The target is a RelA/SpoT domain-containing protein from Mediterraneibacter.

Target sequence: MKKNLVKRLNNLNDIAGIRVICSYIDDIYLLADALTKQDDIRLIRRKDYISNPKPNGYRSLHLIVSVPIFFAESTKEVKAEVQIRTIAMDFWASLEHQIKYKKNVEHAEKVIARLKECADEIAHVDETMQEIRIEMDNIKEETTDVEALYEKLKKIDINFM

Starting minibinder sequence: MSKEEFLRRVARELRRQGAKEEHVRFFIRIIRVLLDNPEVKSLTVPPFERERGGGKEKYTLTIRVERN

Modelled complex:
């Protein structure tokens, strides 16, 4: 009975899911935390291919989650995979899929190695963009602090006038 | 458009594509949580297979979030 309830989805072991695209590596983990802190979203498995990339260089965060869906006389647990990626991770994954789908290349080993090199370069770009984001946030904080101090100094001058 | 109006339209589209009600509610729940977070740039729900005539058709739903 239960095995046939979601026959098409469960038989693939990777039930249809949701792909989430964000800009920075840290955003991936913030979104994962936002999902898993919900009382009705149960985390079944977390696969962190960002920290531990697949051998081909694939990077993504996969969350297998379950949500109870209530009907008048029953409750159905829906299980699906949420994939969370940066724009760059998704770019590589999409192209790698197109290349492999397109062909049984006779020189596949060289192509696979070059795709992995691209994945590693993209990962380095993602890391650099994350560092830039942090640098820009620090500059903004410093500017705000200077502006706040300036306003305090203006108030002091007014009081002595 | 309000977020809830948008989610109702997404639900209607998922039903029109043949998604089962439990999956529609599941996706809407996940999408609602994700859209509360400004870090999201886009969301993609994978295709549902639908047979027509002698072939299969796949439909993908993509939600793109644009912010200033």
């Amino acid at each position: 009975m239960k095995k046939n309830l979601v026959k098409r989805l469960n038989n693939l072991n990777d039930i249809a899911g949701i792909r989430v695209i964000c800009s920075y590596i840290d955003d991936i983990y913030l979104l994962a935390d936002a999902l898993t802190k919900q009382d009705d979203i149960r985390l079944i498995r977390r696969k962190d291919y960002i920290s531990n990339p697949k051998p081909n260089g694939y990077r993504s965060l996969h969350l297998i989650v379950s949500v109870p869906i209530f009907f008048a006389e029953s409750t159905k647990e829906v299980k699906a995979e949420v994939q969370i990626r940066t724009i760059a991770m998704d770019f590589w994954a999409s192209l790698e899929h197109q290349i492999k789908y397109k062909k049984n290349v006779e020189h596949a080993e060289k192509v696979i190695a070059r795709l992995k090199e691209c994945a590693d370069e993209i990962a380095h770009v993602d890391e650099t963009m994350q560092e830039i984001r942090i640098e820009m946030d620090n500059i903004k904080e410093e500017t705000t602090d200077v502006e706040a101090l300036y306003e305090k100094l203006k108030k002091i001058d007014i009081n002595f006038m | 458009m309000s977020k809830e109006e948008f989610l109702r339209r997404v639900a209607r589209e998922l039903r029109r594509q043949g998604a089962k009600e439990e999956h529609v509610r599941f996706f809407i729940r996940i999408i609602r949580v994700l859209l509360d977070n400004p870090e999201v740039k886009s969301l993609t729900v994978p295709p549902f297979e639908r047979e027509r005539g002698g072939g299969k058709e796949k439909y993908t739903l993509t939600i793109r979030v644009e912010r200033n």

All structures and outcomes here come from computation, not from laboratory measurement.

## Candidate 1

Are the binder edits R29Y and S42Y a good or bad idea for binding?

Result: A bad idea; predicted binding drops. On the binder's second helix, R29 hydrogen-bonds to target Q38 and forms a salt bridge with target D40. Tyrosine replaces both links with packing, probably a poor trade beside an acidic residue. On the first strand, Y42 keeps its backbone bond to target I21. The starting design remains the current lead.

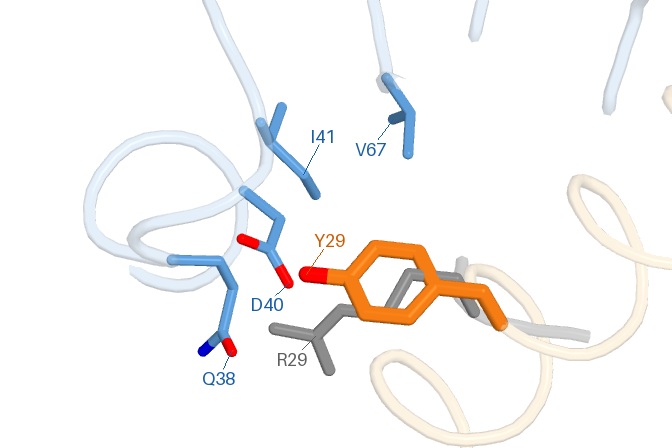
R29Y near target Q38, D40, I41 and V67, with the old side chain gray, the new one orange and target residues blue. Each close-up shows one of several predicted models, with close polar atoms joined by dashes; the text follows the consensus of the predictions, so the two can differ.

## Candidate 2

How is binding affected by R29Q with S42Y?

Result: Negatively, the prediction says. Glutamine hydrogen-bonds to target D40 but gives up the salt bridge and the link to target Q38. Lost charge could explain both declines so far, although their shared S42Y cannot be ruled out.

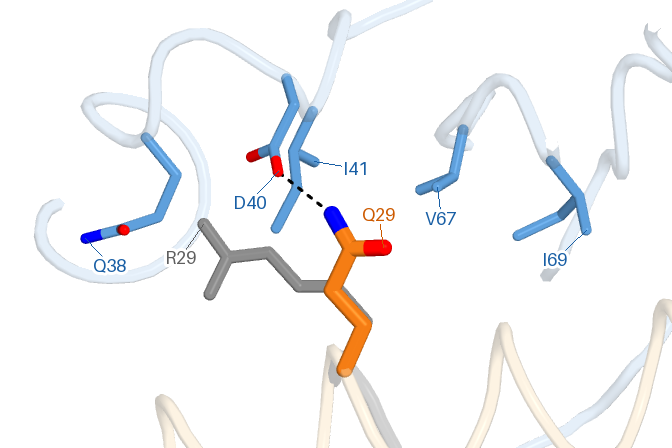
R29Q beside target Q38, D40 and I41.

## Candidate 3

What is the predicted binding consequence of E22K with I31V?

Result: Decline. Reversing the charge at helix position 22 moves its salt bridge from target K76 to D14 and loses contact with target I69. Binder position 31 makes little contact either way. The binder also shifts, obscuring the cause.

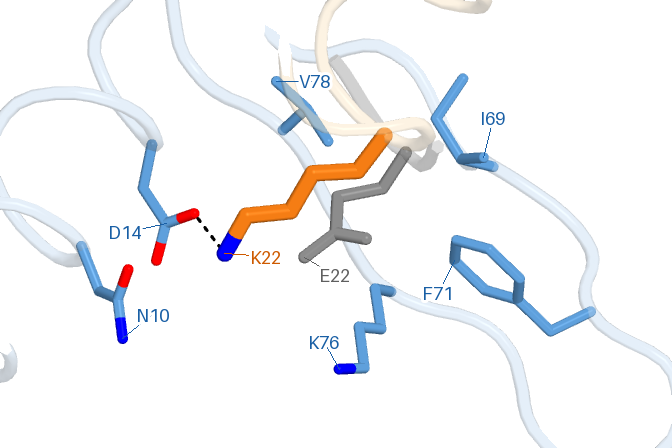
E22K among target D14, I69, F71 and K76.

## Candidate 4

Could F26W with T60I weaken the interaction?

Result: Unlikely; it is predicted to strengthen it. Binder F26 sits in a hydrophobic pocket lined by target V65, V67, V78 and A80. The larger tryptophan also reaches target I18 and V82, and its ring NH allows hydrogen bonding to the target backbone at V65 and V78. Binder I60 makes no lasting contact, so W26 is the likelier contributor. Both edits enter the current lead.

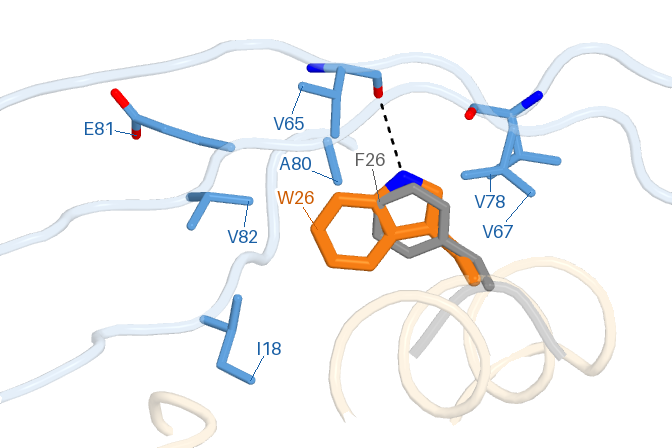
F26W surrounded by target I18, V65, V78 and V82.

## Candidate 5

Relative to the current lead, would W26F, L43V and E57Q be expected to raise or lower binding?

Result: Lower it, most likely. Phenylalanine surrenders tryptophan's reach and hydrogen bonding, while the shorter V43 on the first strand loses close packing against target I18 and V20. Either could matter; binder position 57 stays off the interface.

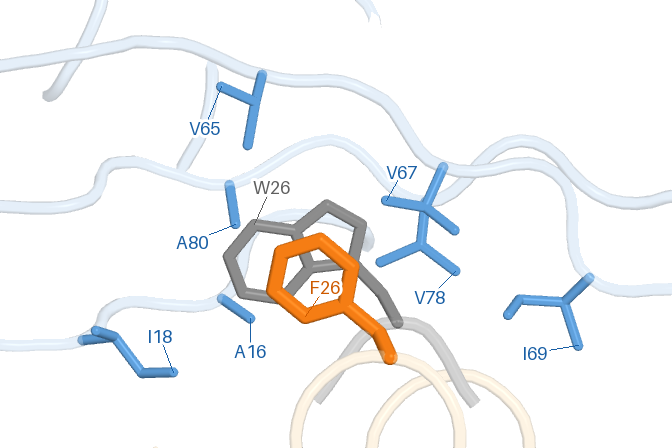
W26F amid target V65, V67, V78 and A80.

## Candidate 6

L43I, T44Q and E51I: good idea or bad idea for binding?

Result: Neither, really; predicted binding holds about steady. Binder I43 only grazes the target, while Q44 keeps its backbone bond to target R19 and adds packing there, perhaps compensating. Binder loop position 51 remains uninvolved. The edits are not kept.

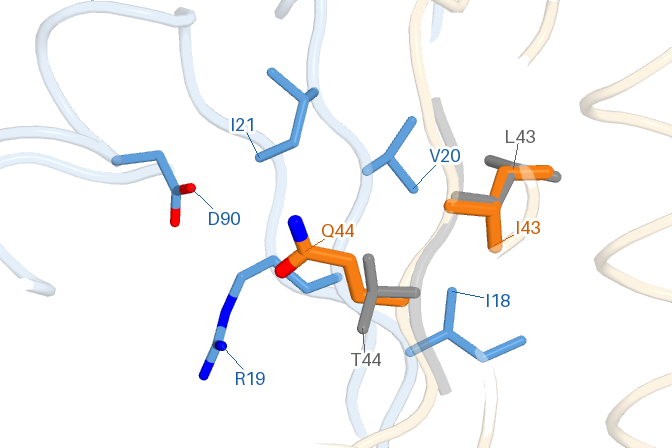
T44Q and L43I alongside target I18, R19 and V20.

## Candidate 7

How is binding affected by F27L, I31W and V33I?

Result: Very negatively, as modelled. Of these helix positions, 31 and 33 keep their partners, but L27 loses target A16 and G17. Binder W26 also loses its bond to target V65. The reshaped helix may fit less well, though the contacts do not fully explain so large a drop.

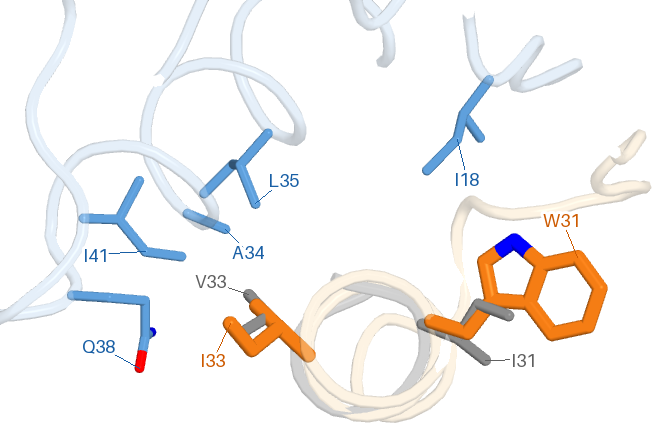
V33I and I31W near target I18, L35 and Q38.

## Candidate 8

What verdict describes the predicted binding consequence of L34G with E39R?

Result: Decline, and a steep one. Glycine removes the side chain that covers target V20 and L35, and may destabilize the helix. In the following loop, R39 gains a salt bridge with target D27 but approaches the positive target R133. The binder shifts, and its W26 loses several pocket contacts.

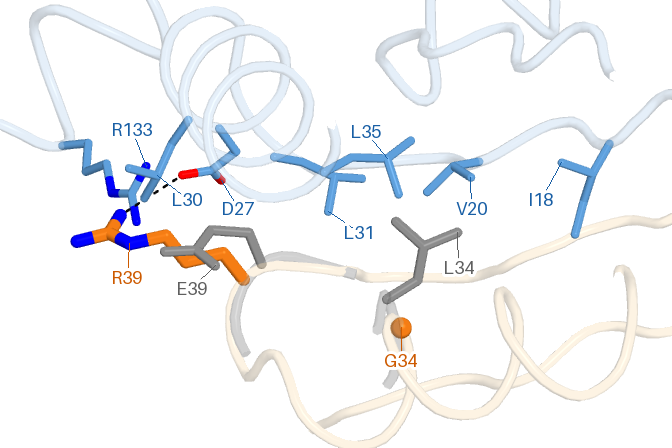
E39R and L34G with target V20, D27, L35 and R133.

## Candidate 9

Could E39A, V40Y and F48Y weaken the interaction?

Result: Yes, these loop edits are predicted to weaken it. Binder A39 removes a like-charge pairing with target D27 but also loses packing there and on target L30 and L31. Binder Y40 hydrogen-bonds to target D27 while leaving target V20, and Y48 leaves target A16. The lost hydrophobic contact may outweigh the polar gains.

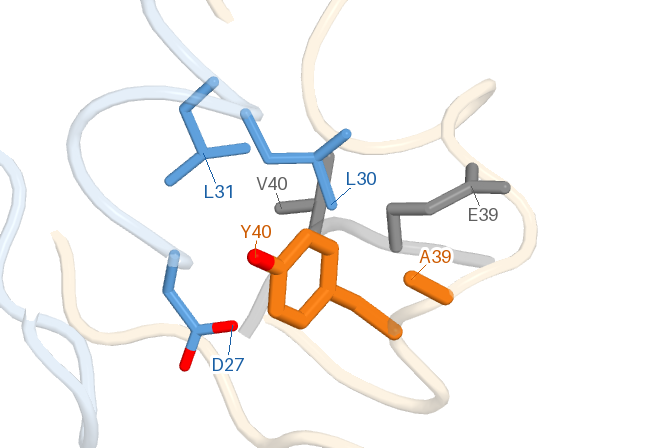
V40Y and E39A near target D27, L30 and L31, with the old binder laid onto the new pose.

## Candidate 10

Would V40R with K41G be expected to raise or lower binding relative to the current lead?

Result: Lower it, and by a lot. Position 40 loses target V20 and brings a charge against target L30 and L31. Binder G41 loses its packing and its backbone bond to target I21, suggesting that flexible glycine frays the start of the first strand. The two effects cannot be separated.

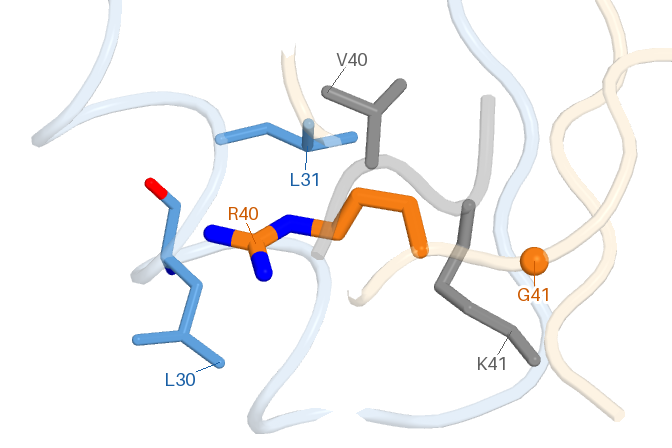
V40R and K41G near target L30 and L31, with the old binder overlaid on the new pose.

## Candidate 11

Are R25W, L34I and E39D a good or bad idea for binding?

Result: A bad idea; computed binding falls. Binder W25 still touches target I69 but lacks arginine's hydrogen bond to the target F70 backbone. Binder I34 trades target L35 for L31, and the shorter D39 falls out of contact. Any of these could contribute.

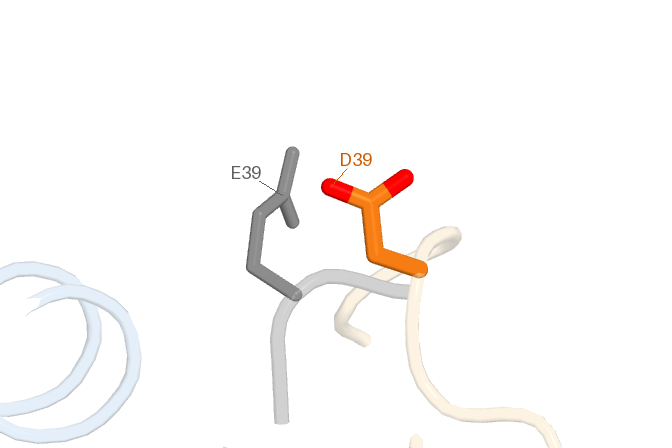
E39D with the old binder overlaid on the new pose and no target residue close enough to draw.

## Candidate 12

How is binding affected by W26F with R50V?

Result: Negatively, by prediction. Position 26 again loses its hydrogen bonding and its reach to target I18 and V82. Binder loop position 50 has no stable contact before or after, which strengthens the case for tryptophan in the pocket.

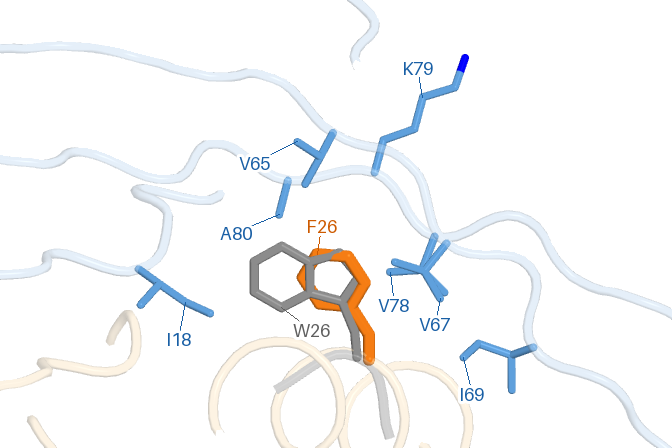
W26F among target I18, V65, V67 and V78.

## Candidate 13

What is the predicted binding consequence of K20N, R29Q and I30Y?

Result: Decline, a severe one. The binder cannot be placed reliably, so no new contacts explain it. Plausibly, Q29 forfeits the salt bridge to target D40, and tyrosine is too bulky where binder I30 meets target L35.

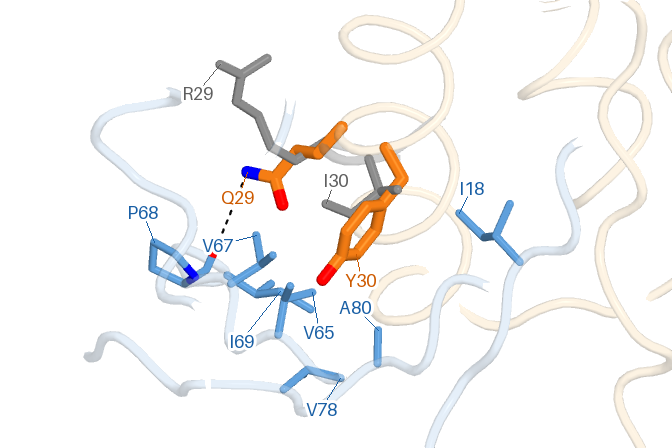
I30Y and R29Q with target I18, V65 and V67.

## Candidate 14

Could K56D, E57Q and Y59V weaken the interaction?

Result: Unlikely; they are expected to strengthen it. None of these positions previously holds a contact. Now V59, on the binder's second strand, rests against target L12 and forms backbone bonds with target D14 and A16. Binder Q57 only brushes target D14, and D56 stays clear.

The interface rearranges: the second strand replaces the first along target G17 to I21, and binder Q17 and A19 reach target L12. Valine's preference for strands may encourage this pairing, but no variant isolates it. All three edits join the current lead.

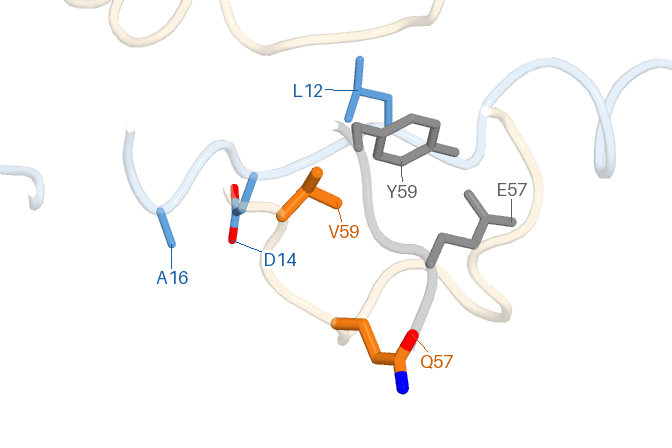
Y59V and E57Q near target L12, D14 and A16, with the old binder overlaid on the new pose.

## Candidate 15

Against the current lead, would E22N, R29K and R67H be expected to raise or lower binding?

Result: Lower it, most likely. Binder N22 and H67 lose salt bridges to target K76 and D27, respectively. Binder K29 keeps the bridge to target D40 but not the hydrogen bond to target Q38. These polar losses may add up, and the shifted binder also loses contacts with target L12.

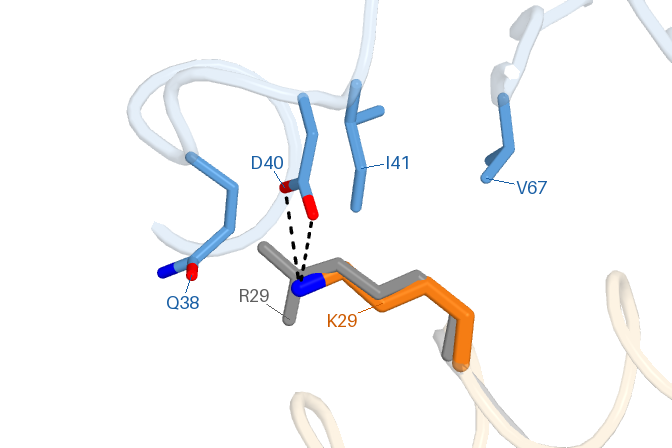
R29K beside target Q38, D40, I41 and V67.

## Candidate 16

G53R with I63V: good idea or bad idea for binding?

Result: Neither; modelled binding is about the same. On the second strand, V63 preserves packing against target I18 and V20 and backbone bonds with target R19 and I21, so a smaller branched side chain seems sufficient. Binder R53 finds no steady partner. The current lead stays.

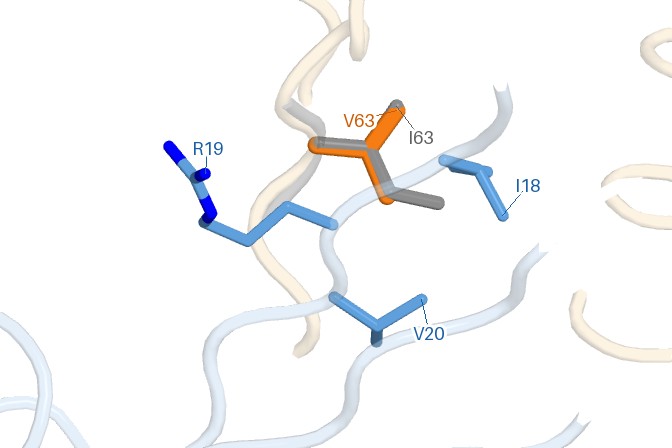
I63V against target I18, R19 and V20.

## Candidate 17

How is binding affected by E13R, N37H and I63V?

Result: It isn't much, according to the prediction. On the first helix, R13 reaches target F160 and M161, while binder loop residue H37 settles against target L30 and A34. Binder V63 keeps its partners, but Q17 loses target L12, so gains and losses may cancel. The edits are not carried forward.

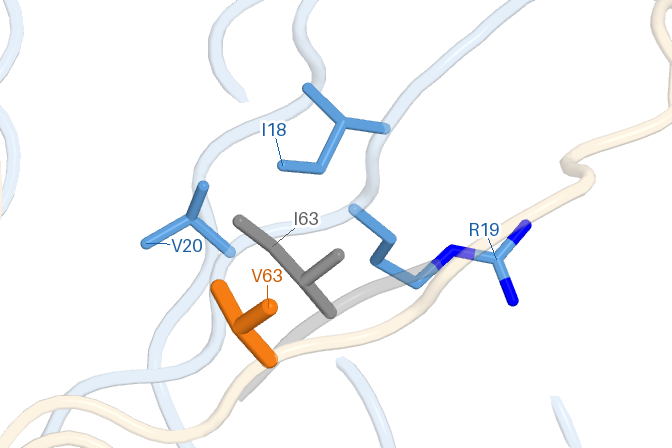
I63V next to target I18, R19 and V20.

## Candidate 18

Would R50L with E66T be expected to raise or lower binding compared with the current lead?

Result: Lower it, most likely. Binder R50, in a loop, and E66, on the second strand, only skim the target, so their own contacts explain little. The effect may be indirect, since the binder shifts and its Q17 and A19 lose target L12.

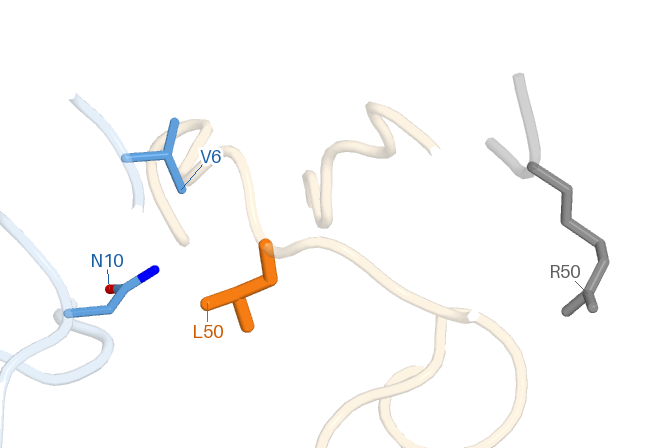
R50L near target V6 and N10, with the old binder overlaid on the new pose.

## What this target wants

The best design overall is candidate 14, which carries F26W, K56D, E57Q, Y59V and T60I and is predicted to bind better than the start.

Final sequence: MSKEEFLRRVARELRRQGAKEEHVRWFIRIIRVLLDNPEVKSLTVPPFERERGGGDQKVILTIRVERN

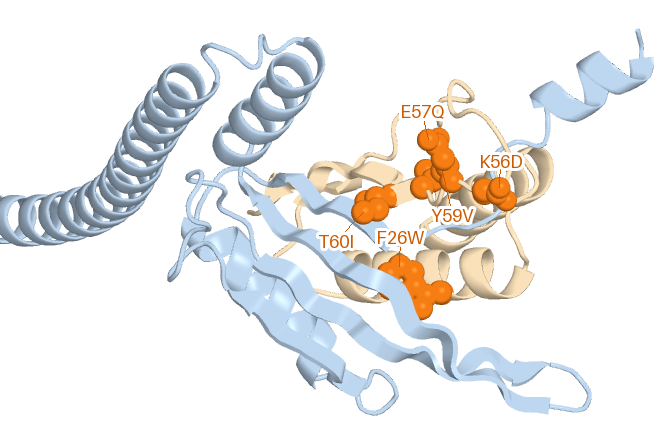
The whole final complex, with the target pale blue, the binder pale orange and side chains that differ from the start as orange spheres.

The predictions favor a binder helix that covers the target's hydrophobic surface. Tryptophan at 26 has the best support, filling the pocket around target V65 and V78 while hydrogen-bonding to its backbone. Binder F27, I30, V33 and L34 extend the nonpolar face. Around its edge, the favored binder residues are acidic at 22, facing target K76, and arginine at 25 and 29, facing the target F70 backbone and target Q38 and D40.

They also favor a binder strand paired with the target backbone from D14 to I21, carrying hydrophobic V59, I60, L61 and V65, with isoleucine or valine at 63.

Because the edits come in groups, the cautions are inferences. The predictions discourage returning binder position 26 to phenylalanine, removing the edge salt bridges, placing glycine in the contacting helix or strand, and adding bulky aromatics at 30 or 31. Extra peripheral contacts alone do not assure better predicted binding.